# A nanobody against an SCP2 domain-containing protein from Candidatus Lokiarchaeota archaeon

Target sequence: MVDMKLASEVKGLRDKGFGDDPKLVLKIFELMKQASAEIDDLQEELEDIDEFVGQMVVEDKDFKWWVKIGDGTFDYGEGESSDPSFTMSGNWETMGGLMSGEMIN

Starting nanobody, numbered sequentially: EVQLVESGGGLVQPGGSLRLSCTASGMISESDPMGWYRQAPGNQRELAATIFIGGVTVYADSVKGRFTISRDKNTVYLQMNSLKPEDTAVYYCHLSVRDEYGYVTNYWGQGTQVTVSS

Structure prediction before any mutation:
């Protein structure tokens, strides 16, 4: 079930950004995980995609996270993945801006 | 109409280096991401590297540490070092343009061959 308090928080983060706290991006990925589990069309699309892992690195903060998409799953976590398919890196000012402006839909 | 002109491919020995460049013409913004995809025979086209505004980069894990993407206005470069035979592919310049309504259009170059062989 999608947490509507979380959905409201993510909308606020999209509108105002994440400030100096990169951990707030994890709320976006938690919302995507909840939505992927509840929406049948998204679940079907995830089953059709071979799994890949994206590693994200905020170079000027001590913060990393990963996302795993495919084989019927959407998952994420803080820290390093052991076997990423690709790595995205940059400073927080730019990474945070992309995350707030690059939300799906 | 946006056009992408690539250059810099060729034949190189393993361990060698090449530098690809691609210049976009037409109505683009420095905020529109540019990058490089590659396609080996029998494979699907895959991301090698992308650069976003502000110097945010994305690299495929297979090229991280060996390839460096950079951009100067409408021109994107890919410095490829420590080349391996598995890097052999056609490399395509890519540009993603987002309009005011949020629609994204992808533009591709014609491709430049990179061959790594002894």
């Amino acid at each position: 079930m999608v947490d509507m308090k979380l959905a409201s928080e993510v909308k606020g983060l999209r509108d105002k950004g994440f400030g100096d706290d990169p951990k707030l991006v994890l709320k976006i990925f938690e919302l995507m995980k909840q939505a992927s589990a509840e929406i049948d069309d998204l679940q079907e699309e995830l089953e059709d995609i071979d799994e890949f892992v994206g590693q994200m690195v905020v170079e000027d903060k001590d913060f990393k996270w990963w996302v795993k998409i495919g084989d019927g799953t959407f998952d994420y976590g803080e820290g390093e993945s052991s076997d990423p398919s690709f790595t995205m890196s940059g400073n927080w000012e730019t990474m945070g801006g992309l995350m707030s402006g690059e939300m799906i839909n | 109409e946006v056009q992408l002109v690539e250059s810099g491919g060729g034949l190189v020995q393993p361990g060698g280096s090449l530098r690809l460049s691609c210049t976009a013409s037409g109505m683009i913004s420095e905020s529109d991401p540019m990058g490089w995809y590659r396609q080996a025979p029998g494979n699907q086209r895959e991301l090698a590297a992308t650069i976003f505004i502000g110097g945010v980069t994305v690299y495929a894990d297979s090229v991280k540490g060996r390839f460096t993407i950079s951009r100067d206005k409408n021109t994107v470069y890919l410095q490829m070092n420590s080349l391996k035979p598995e890097d052999t592919a056609v490399y395509y310049c890519h540009l993603s343009v987002r309009d005011e309504y949020g629609y994204v259009t992808n533009y591709w170059g014609q491709g430049t061959q990179v061959t790594v062989s002894s």

All structures and binding changes here are computed predictions, not laboratory measurements.

## CDR2 and CDR3

Relative to the starting nanobody, Thr57Ser with Val58Ile greatly weakens the predicted association, leaving no reliable binding pose. In the binder's CDR2, Thr57 forms a backbone hydrogen bond with target Ser89, while Val58 rests against Phe86 and Met88 on the same target strand. Serine favors an extended strand less than threonine, and isoleucine needs more room than valine, so either could upset this pairing. The starting design remains the running best.

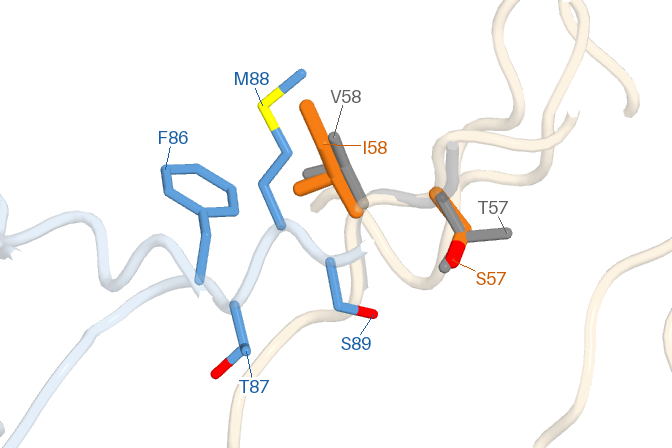
Val58Ile and Thr57Ser beside target Phe86, Thr87, Met88 and Ser89, with old side chains gray, new ones orange and target residues blue. The close-ups each come from a single predicted structure, whose polar contacts are dashed; some don't hold up in repeat predictions, and the text doesn't count them.

Checked in silico, Ser96Ala with Asn106Asp looks like an upgrade and becomes the running best. Neither CDR3 position touches the target consistently, before or after. The only new feature is that binder Asp61 lies near target Asp83, a normally unfavorable pairing of like charges, so the contacts do not explain the gain.

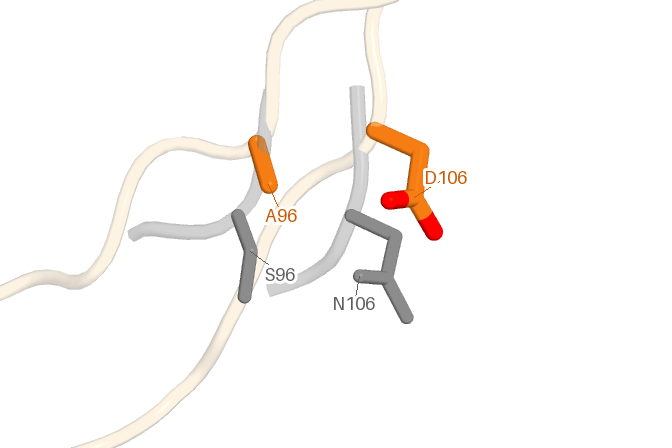
Ser96Ala and Asn106Asp, with no target residue near enough to draw.

Predicted engagement of the target wanes with Val56Trp and Thr57Ser. Binder Val56 sits against a largely hydrophobic patch of target Met88, Thr94, Met95 and Leu98. Tryptophan still reaches the methionines and leucine, spreads onto target Ser89 and Gly90, and hydrogen bonds to Thr94 and the Asn91 backbone. Binder Ser57 keeps the backbone bond to target Ser89. Extra contacts need not mean a better fit: the ring may be too bulky, or serine may loosen the strand. Neither mutation is kept.

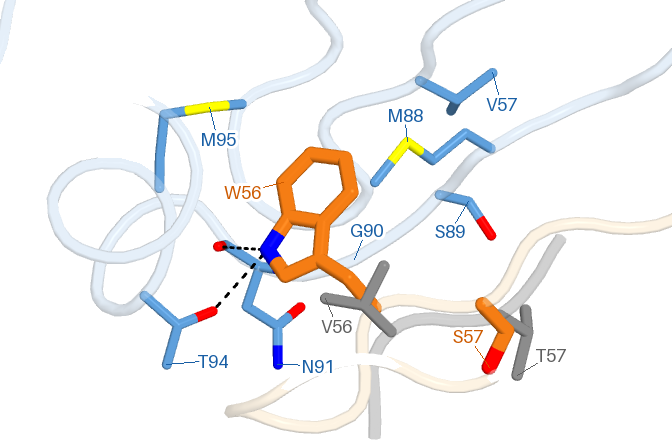
Val56Trp and Thr57Ser with target Met88, Ser89, Gly90, Asn91, Thr94 and Met95.

Consider Thr57Gly with Tyr59Trp. The pair badly hurts predicted binding, and the complex no longer settles into a trustworthy arrangement. Binder Thr57 and Tyr59 bond backbone to backbone with target Ser89 and Thr87, respectively, like neighboring strands in a sheet. Glycine's flexibility and tryptophan's bulk could each disturb that geometry, even though the bonding atoms remain.

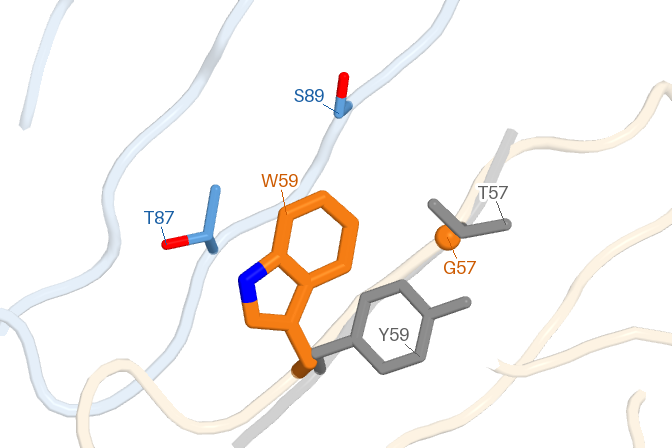
Tyr59Trp and Thr57Gly near target Thr87 and Ser89.

The binder with Phe52Ala, Gly55Arg and Arg98Phe is predicted to fall far short of the running best, and its placement becomes uncertain. Binder Phe52 lies against target Met88, a hydrophobic contact that alanine is probably too short to keep. Binder Gly55 and Arg98 only graze target Ser89 and Glu102, respectively. Crowding at position 55 or losing a positive charge near the glutamate could also contribute.

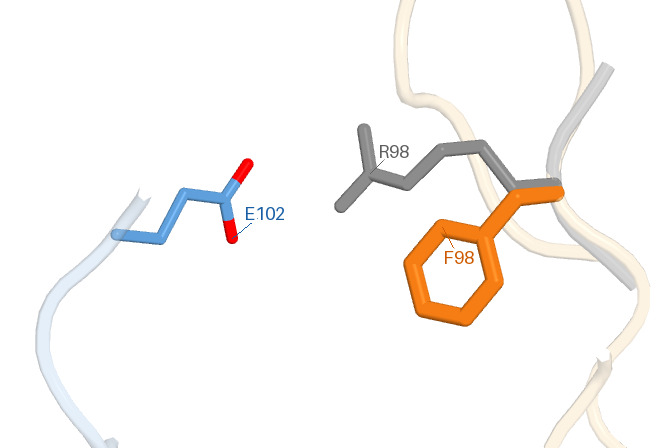
Arg98Phe near target Glu102, with the variant laid onto the earlier design's pose.

## Position 59 and the surrounding loops

Relative to the running best, Ile53Lys, Tyr59Phe and Tyr101Gly strengthen the predicted association, and all three carry forward. Binder Lys53 brushes target Thr94 as isoleucine did, Phe59 retains the backbone bond to target Thr87, and binder position 101 still has no lasting contact. Binder Asp61 moves away from the like charge of target Asp83 but also loses its packing against Ser85. The tyrosine hydroxyl at 59 appears dispensable, though no single mutation can be credited.

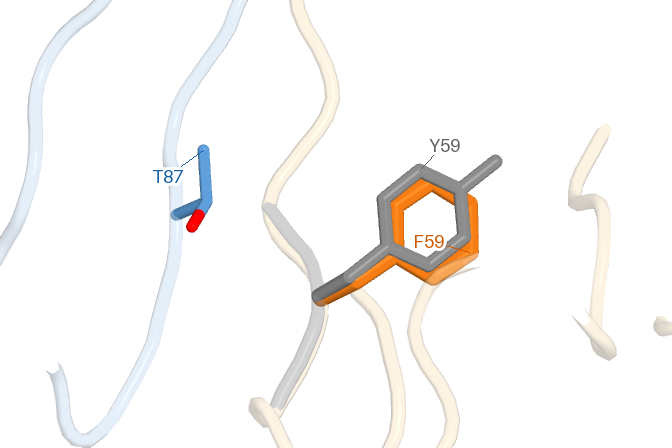
Tyr59Phe beside target Thr87.

In silico, Val58Leu with Phe59Trp looks like a major downgrade. Binder Leu58 holds on to target Met88 but loses Phe86, which binder Leu47 and Ala60 now touch instead. Trp59 keeps the backbone bond to target Thr87, and binder Thr57 gains a hydrogen bond to target Ser89. Leucine branches farther from the backbone than valine and may fit this site poorly, although tryptophan could share the blame.

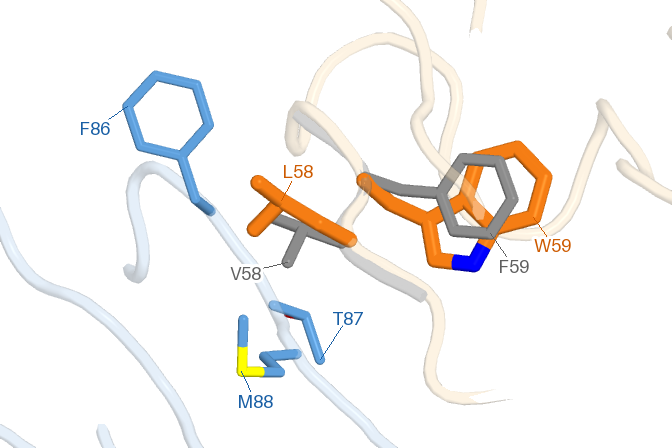
Val58Leu and Phe59Trp with target Phe86, Thr87 and Met88.

Modelled engagement intensifies with Ser31Ile and Val104Ile, making this design the running best. Neither the CDR1 position nor the CDR3 position has a steady target contact in either form. Elsewhere, the backbone of binder Gly54 gains hydrogen bonds to target Asn91 and Thr94, while binder Asp61 again approaches target Asp83. The mutations may act indirectly, by changing how CDR2 is seated.

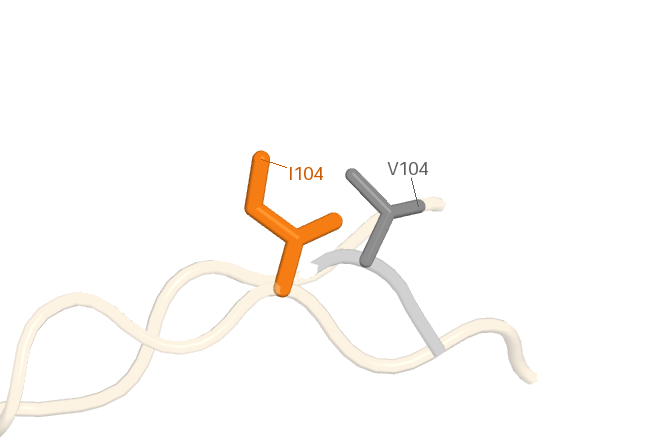
Val104Ile, with no target residue within drawing range.

Take Phe52Arg with Phe59Lys. Together they hurt predicted binding. Binder Phe52 spans target Met88 and Leu98, whereas arginine keeps only Leu98, and its charge is probably a poor match for this nonpolar surface. Lys59 preserves the backbone bond to target Thr87. Binder Thr57 gains a hydrogen bond to target Ser89, but those from binder Gly54 to target Asn91 and from binder Lys64 to target Thr87 disappear. The phenylalanines stay.

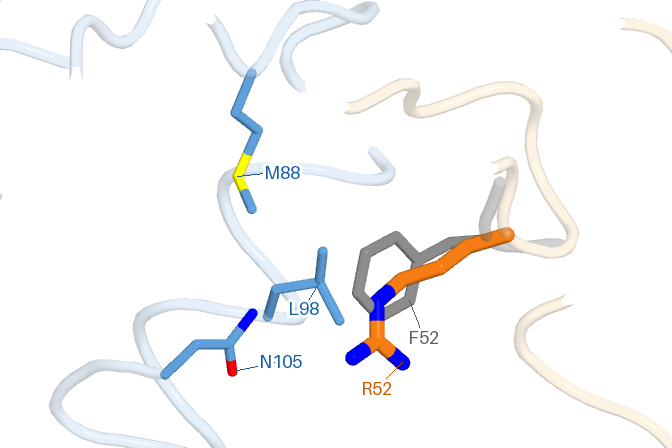
Phe52Arg with target Met88, Leu98 and Asn105.

## The CDR2 turn and adjoining strand

The binder with Gly55Ser and Thr57Tyr is expected to underperform the running best. Where glycine skims only target Ser89, serine also brushes Gly90, Asn91 and Thr94, and Tyr57 maintains the backbone pairing with Ser89. However, neighboring binder Gly54 loses its hydrogen bonds to target Asn91 and Thr94. Even a small side chain at 55 may shift the turn, though the tyrosine's effect cannot be separated out.

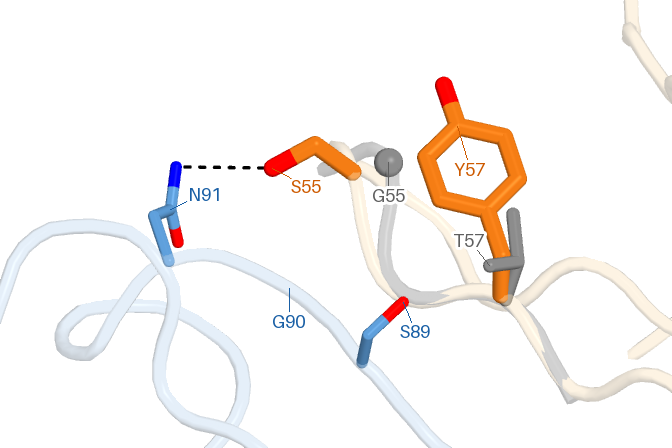
Thr57Tyr and Gly55Ser near target Ser89, Gly90 and Asn91.

Against the running best, Gly54Glu, Thr57Asn and Val58Arg sharply weaken the predicted association, with no dependable pose emerging. The mutations affect the binder's hydrogen bonding to target Asn91 and Thr94, its pairing with Ser89 and its packing on Phe86 and Met88. Glutamate may crowd the target helix, asparagine is a poor strand former, and arginine brings charge to a hydrophobic site. Any of these could account for the loss.

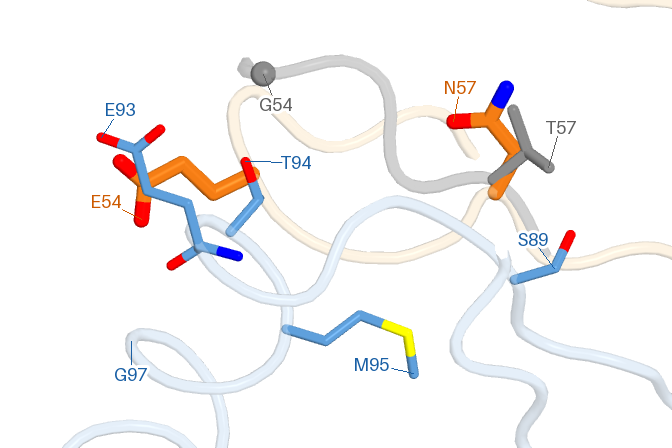
Gly54Glu and Thr57Asn laid onto the earlier design's pose, near target Ser89, Glu93, Thr94, Met95 and Gly97.

By computation, Gly54Thr with Thr57Asp looks like a severe downgrade, again without a credible pose. Glycine can adopt backbone angles that a branched residue such as threonine resists, and binder position 54 may need them to reach target Asn91 and Thr94. Aspartate also tends to disfavor strands, which could undermine the pairing of binder position 57 with target Ser89.

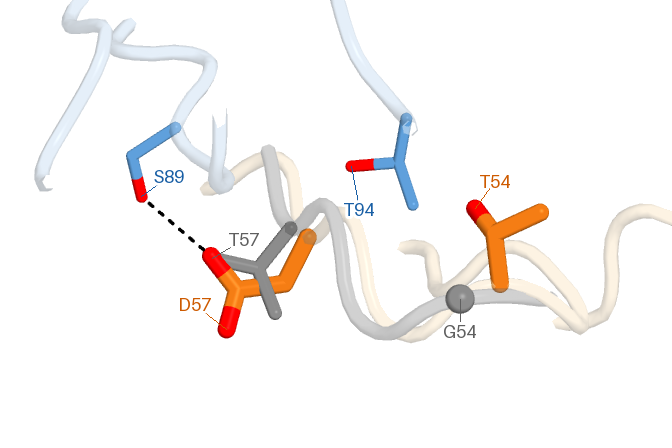
Thr57Asp and Gly54Thr beside target Ser89 and Thr94.

Predicted engagement drops steeply with Val56Gly and Val58Leu, and the binder cannot be placed with confidence. Glycine removes the side chain that nestles among target Met88, Gly90, Thr94, Met95 and Leu98, while leucine reshapes the one facing Phe86 and Met88. Both valines border target Met88, so changing them together plausibly dismantles the hydrophobic center of the interface.

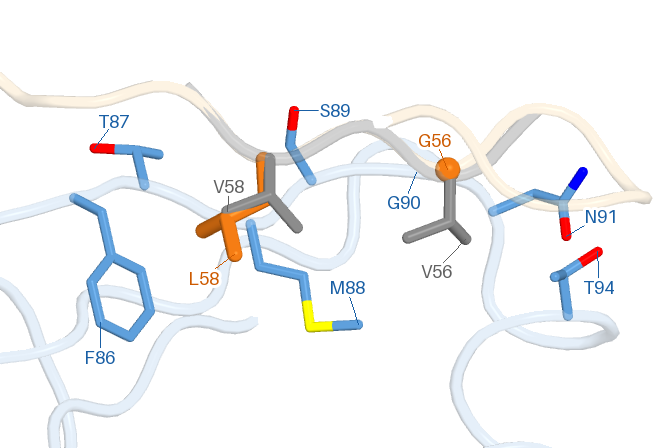
Val56Gly and Val58Leu laid onto the earlier design's pose, with target Phe86, Met88, Gly90 and Thr94.

Now consider Lys53Arg, Val58Ala and Phe59Tyr. The combination hurts predicted binding. Binder Arg53 does more than lysine, hydrogen bonding to the target Gly97 backbone and lying against Leu98, and Tyr59 keeps the backbone bond to target Thr87. But Ala58 touches only target Met88, leaving Phe86 to binder Leu47, and the hydrogen bonds from binder Gly54 vanish. These losses seem to outweigh what arginine adds.

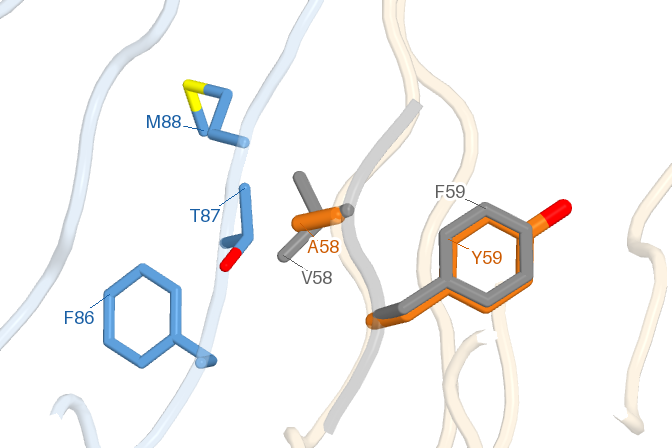
Val58Ala and Phe59Tyr with target Phe86, Thr87 and Met88.

The binder with Gly54Leu and Thr57Asp is predicted to trail the running best by a wide margin and finds no convincing pose. Like glutamate and threonine before it, leucine puts a side chain where the binder backbone closely approaches target Asn91 and Thr94. Poor results across such different chemistries suggest a need for glycine, but each of these designs also replaces Thr57, so that remains an inference.

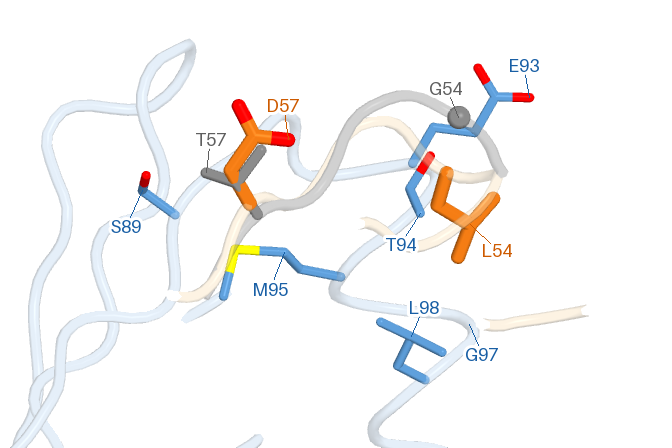
Gly54Leu and Thr57Asp laid onto the earlier design's pose, near target Ser89, Glu93, Thr94, Met95 and Leu98.

## Side chains facing the target's hydrophobic patch

Relative to the running best, Lys53Ile with Val58Ala weakens the predicted association considerably. The restored binder Ile53 packs against target Met103, whereas lysine grazes Thr94, and Ala58 again misses target Phe86. Binder Gly54 loses its hydrogen bonds, and binder Asp61 no longer packs against target Ser85. Changes at both ends of the paired strand suggest that the binder has shifted.

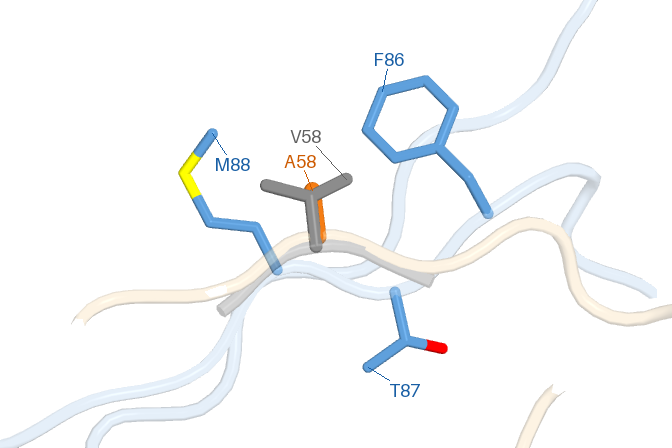
Val58Ala beside target Phe86, Thr87 and Met88.

Checked computationally, Val56Leu, Thr57Ala and Phe59Ile look like a large downgrade. The backbone bonds to target Ser89 and Thr87 survive, and binder Leu56 covers most of valine's patch, missing only target Gly90. Yet binder Phe52 loses target Leu98, and binder Gly54 loses its bond to target Asn91. The longer leucine may hold the loop away from the surface, although the accompanying mutations could matter as much.

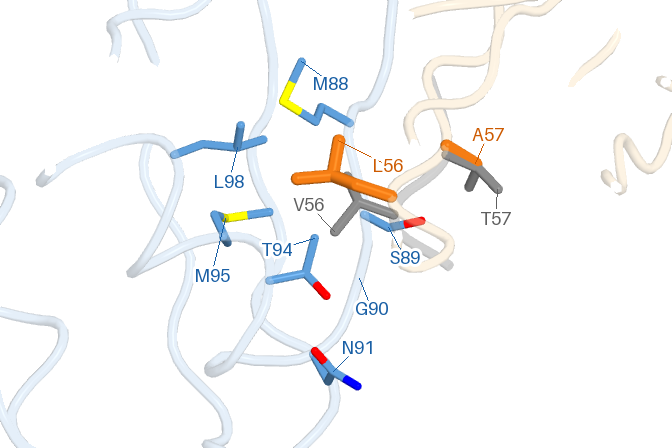
Val56Leu and Thr57Ala with target Met88, Ser89, Gly90, Thr94, Met95 and Leu98.

Expected engagement wanes with Val58Ala and Val97Ile. Binder position 97 has no consistent target contact either way, so this design gives a fairly direct view of position 58. Alanine keeps target Met88 and loses Phe86, which binder Leu47 picks up, while binder Gly54 loses its bond to target Asn91. Alanine is probably too small to fill valine's place, though distant mutations can also have effects.

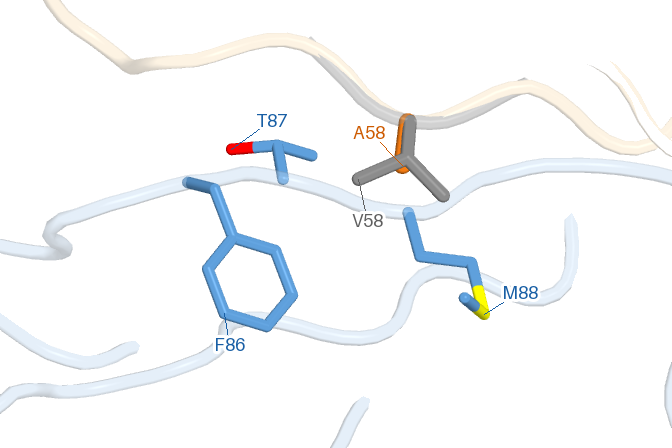
Val58Ala against target Phe86, Thr87 and Met88.

Take Phe52Asn, Gly55Ile and Thr57Phe. They hurt predicted binding severely, and no reliable pose results. Asparagine replaces the binder's ring on target Met88 and Leu98 with a small polar group. Isoleucine may strain the turn beside target Ser89, and phenylalanine adds bulk where the backbones pair. Their individual effects cannot be told apart, and none is kept.

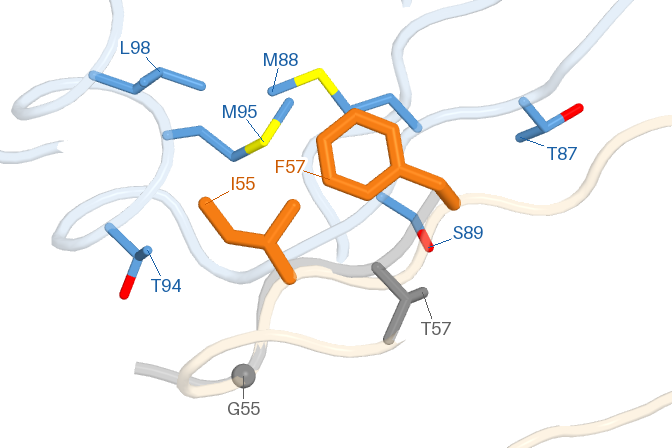
Thr57Phe and Gly55Ile laid onto the earlier design's pose, near target Thr87, Met88, Ser89, Thr94, Met95 and Leu98.

## The whole interface

The best design overall carries Ser31Ile, Ile53Lys, Tyr59Phe, Ser96Ala, Tyr101Gly, Val104Ile and Asn106Asp. It is predicted to bind far better than the starting nanobody, with moderate confidence in the modelled interface.

Final sequence: EVQLVESGGGLVQPGGSLRLSCTASGMISEIDPMGWYRQAPGNQRELAATIFKGGVTVFADSVKGRFTISRDKNTVYLQMNSLKPEDTAVYYCHLAVRDEGGYITDYWGQGTQVTVSS

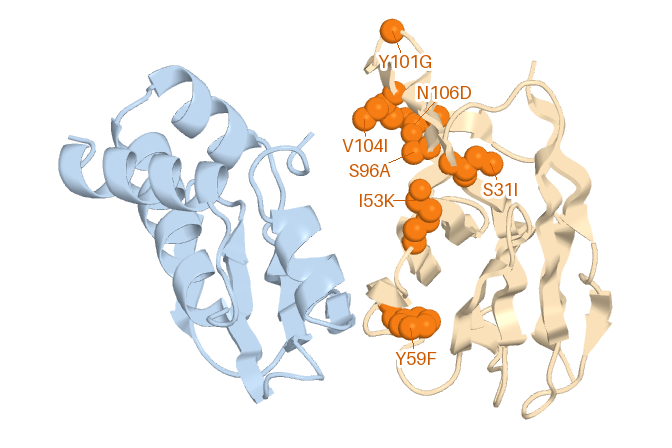
The final complex, with the target pale blue, the binder pale orange and side chains that differ from the start shown as orange spheres.

The predictions favor a binder that pairs with the target's exposed strand and covers the hydrophobic patch beside it. Binder Thr57, Phe59 and Asp61 bond through their backbones to target Ser89, Thr87 and Ser85, respectively, with binder Lys64 adding a hydrogen bond to Thr87. Threonine is favored at 57, and phenylalanine or tyrosine at 59.

The patch appears to want an aromatic ring at binder position 52, over target Met88 and Leu98, and compact valines at 56 and 58. Val56 fits between the target's strand and helix, while Val58 bridges target Phe86 and Met88. Glycines at binder positions 54 and 55 seem to let the turn approach target Asn91 and Thr94.

The predictions argue against resizing the valines, placing polar or charged groups on the patch, and adding side chains to the turn, although every such change is tested alongside others. The predicted gains come from designs that preserve this core and mostly alter positions with little or no target contact.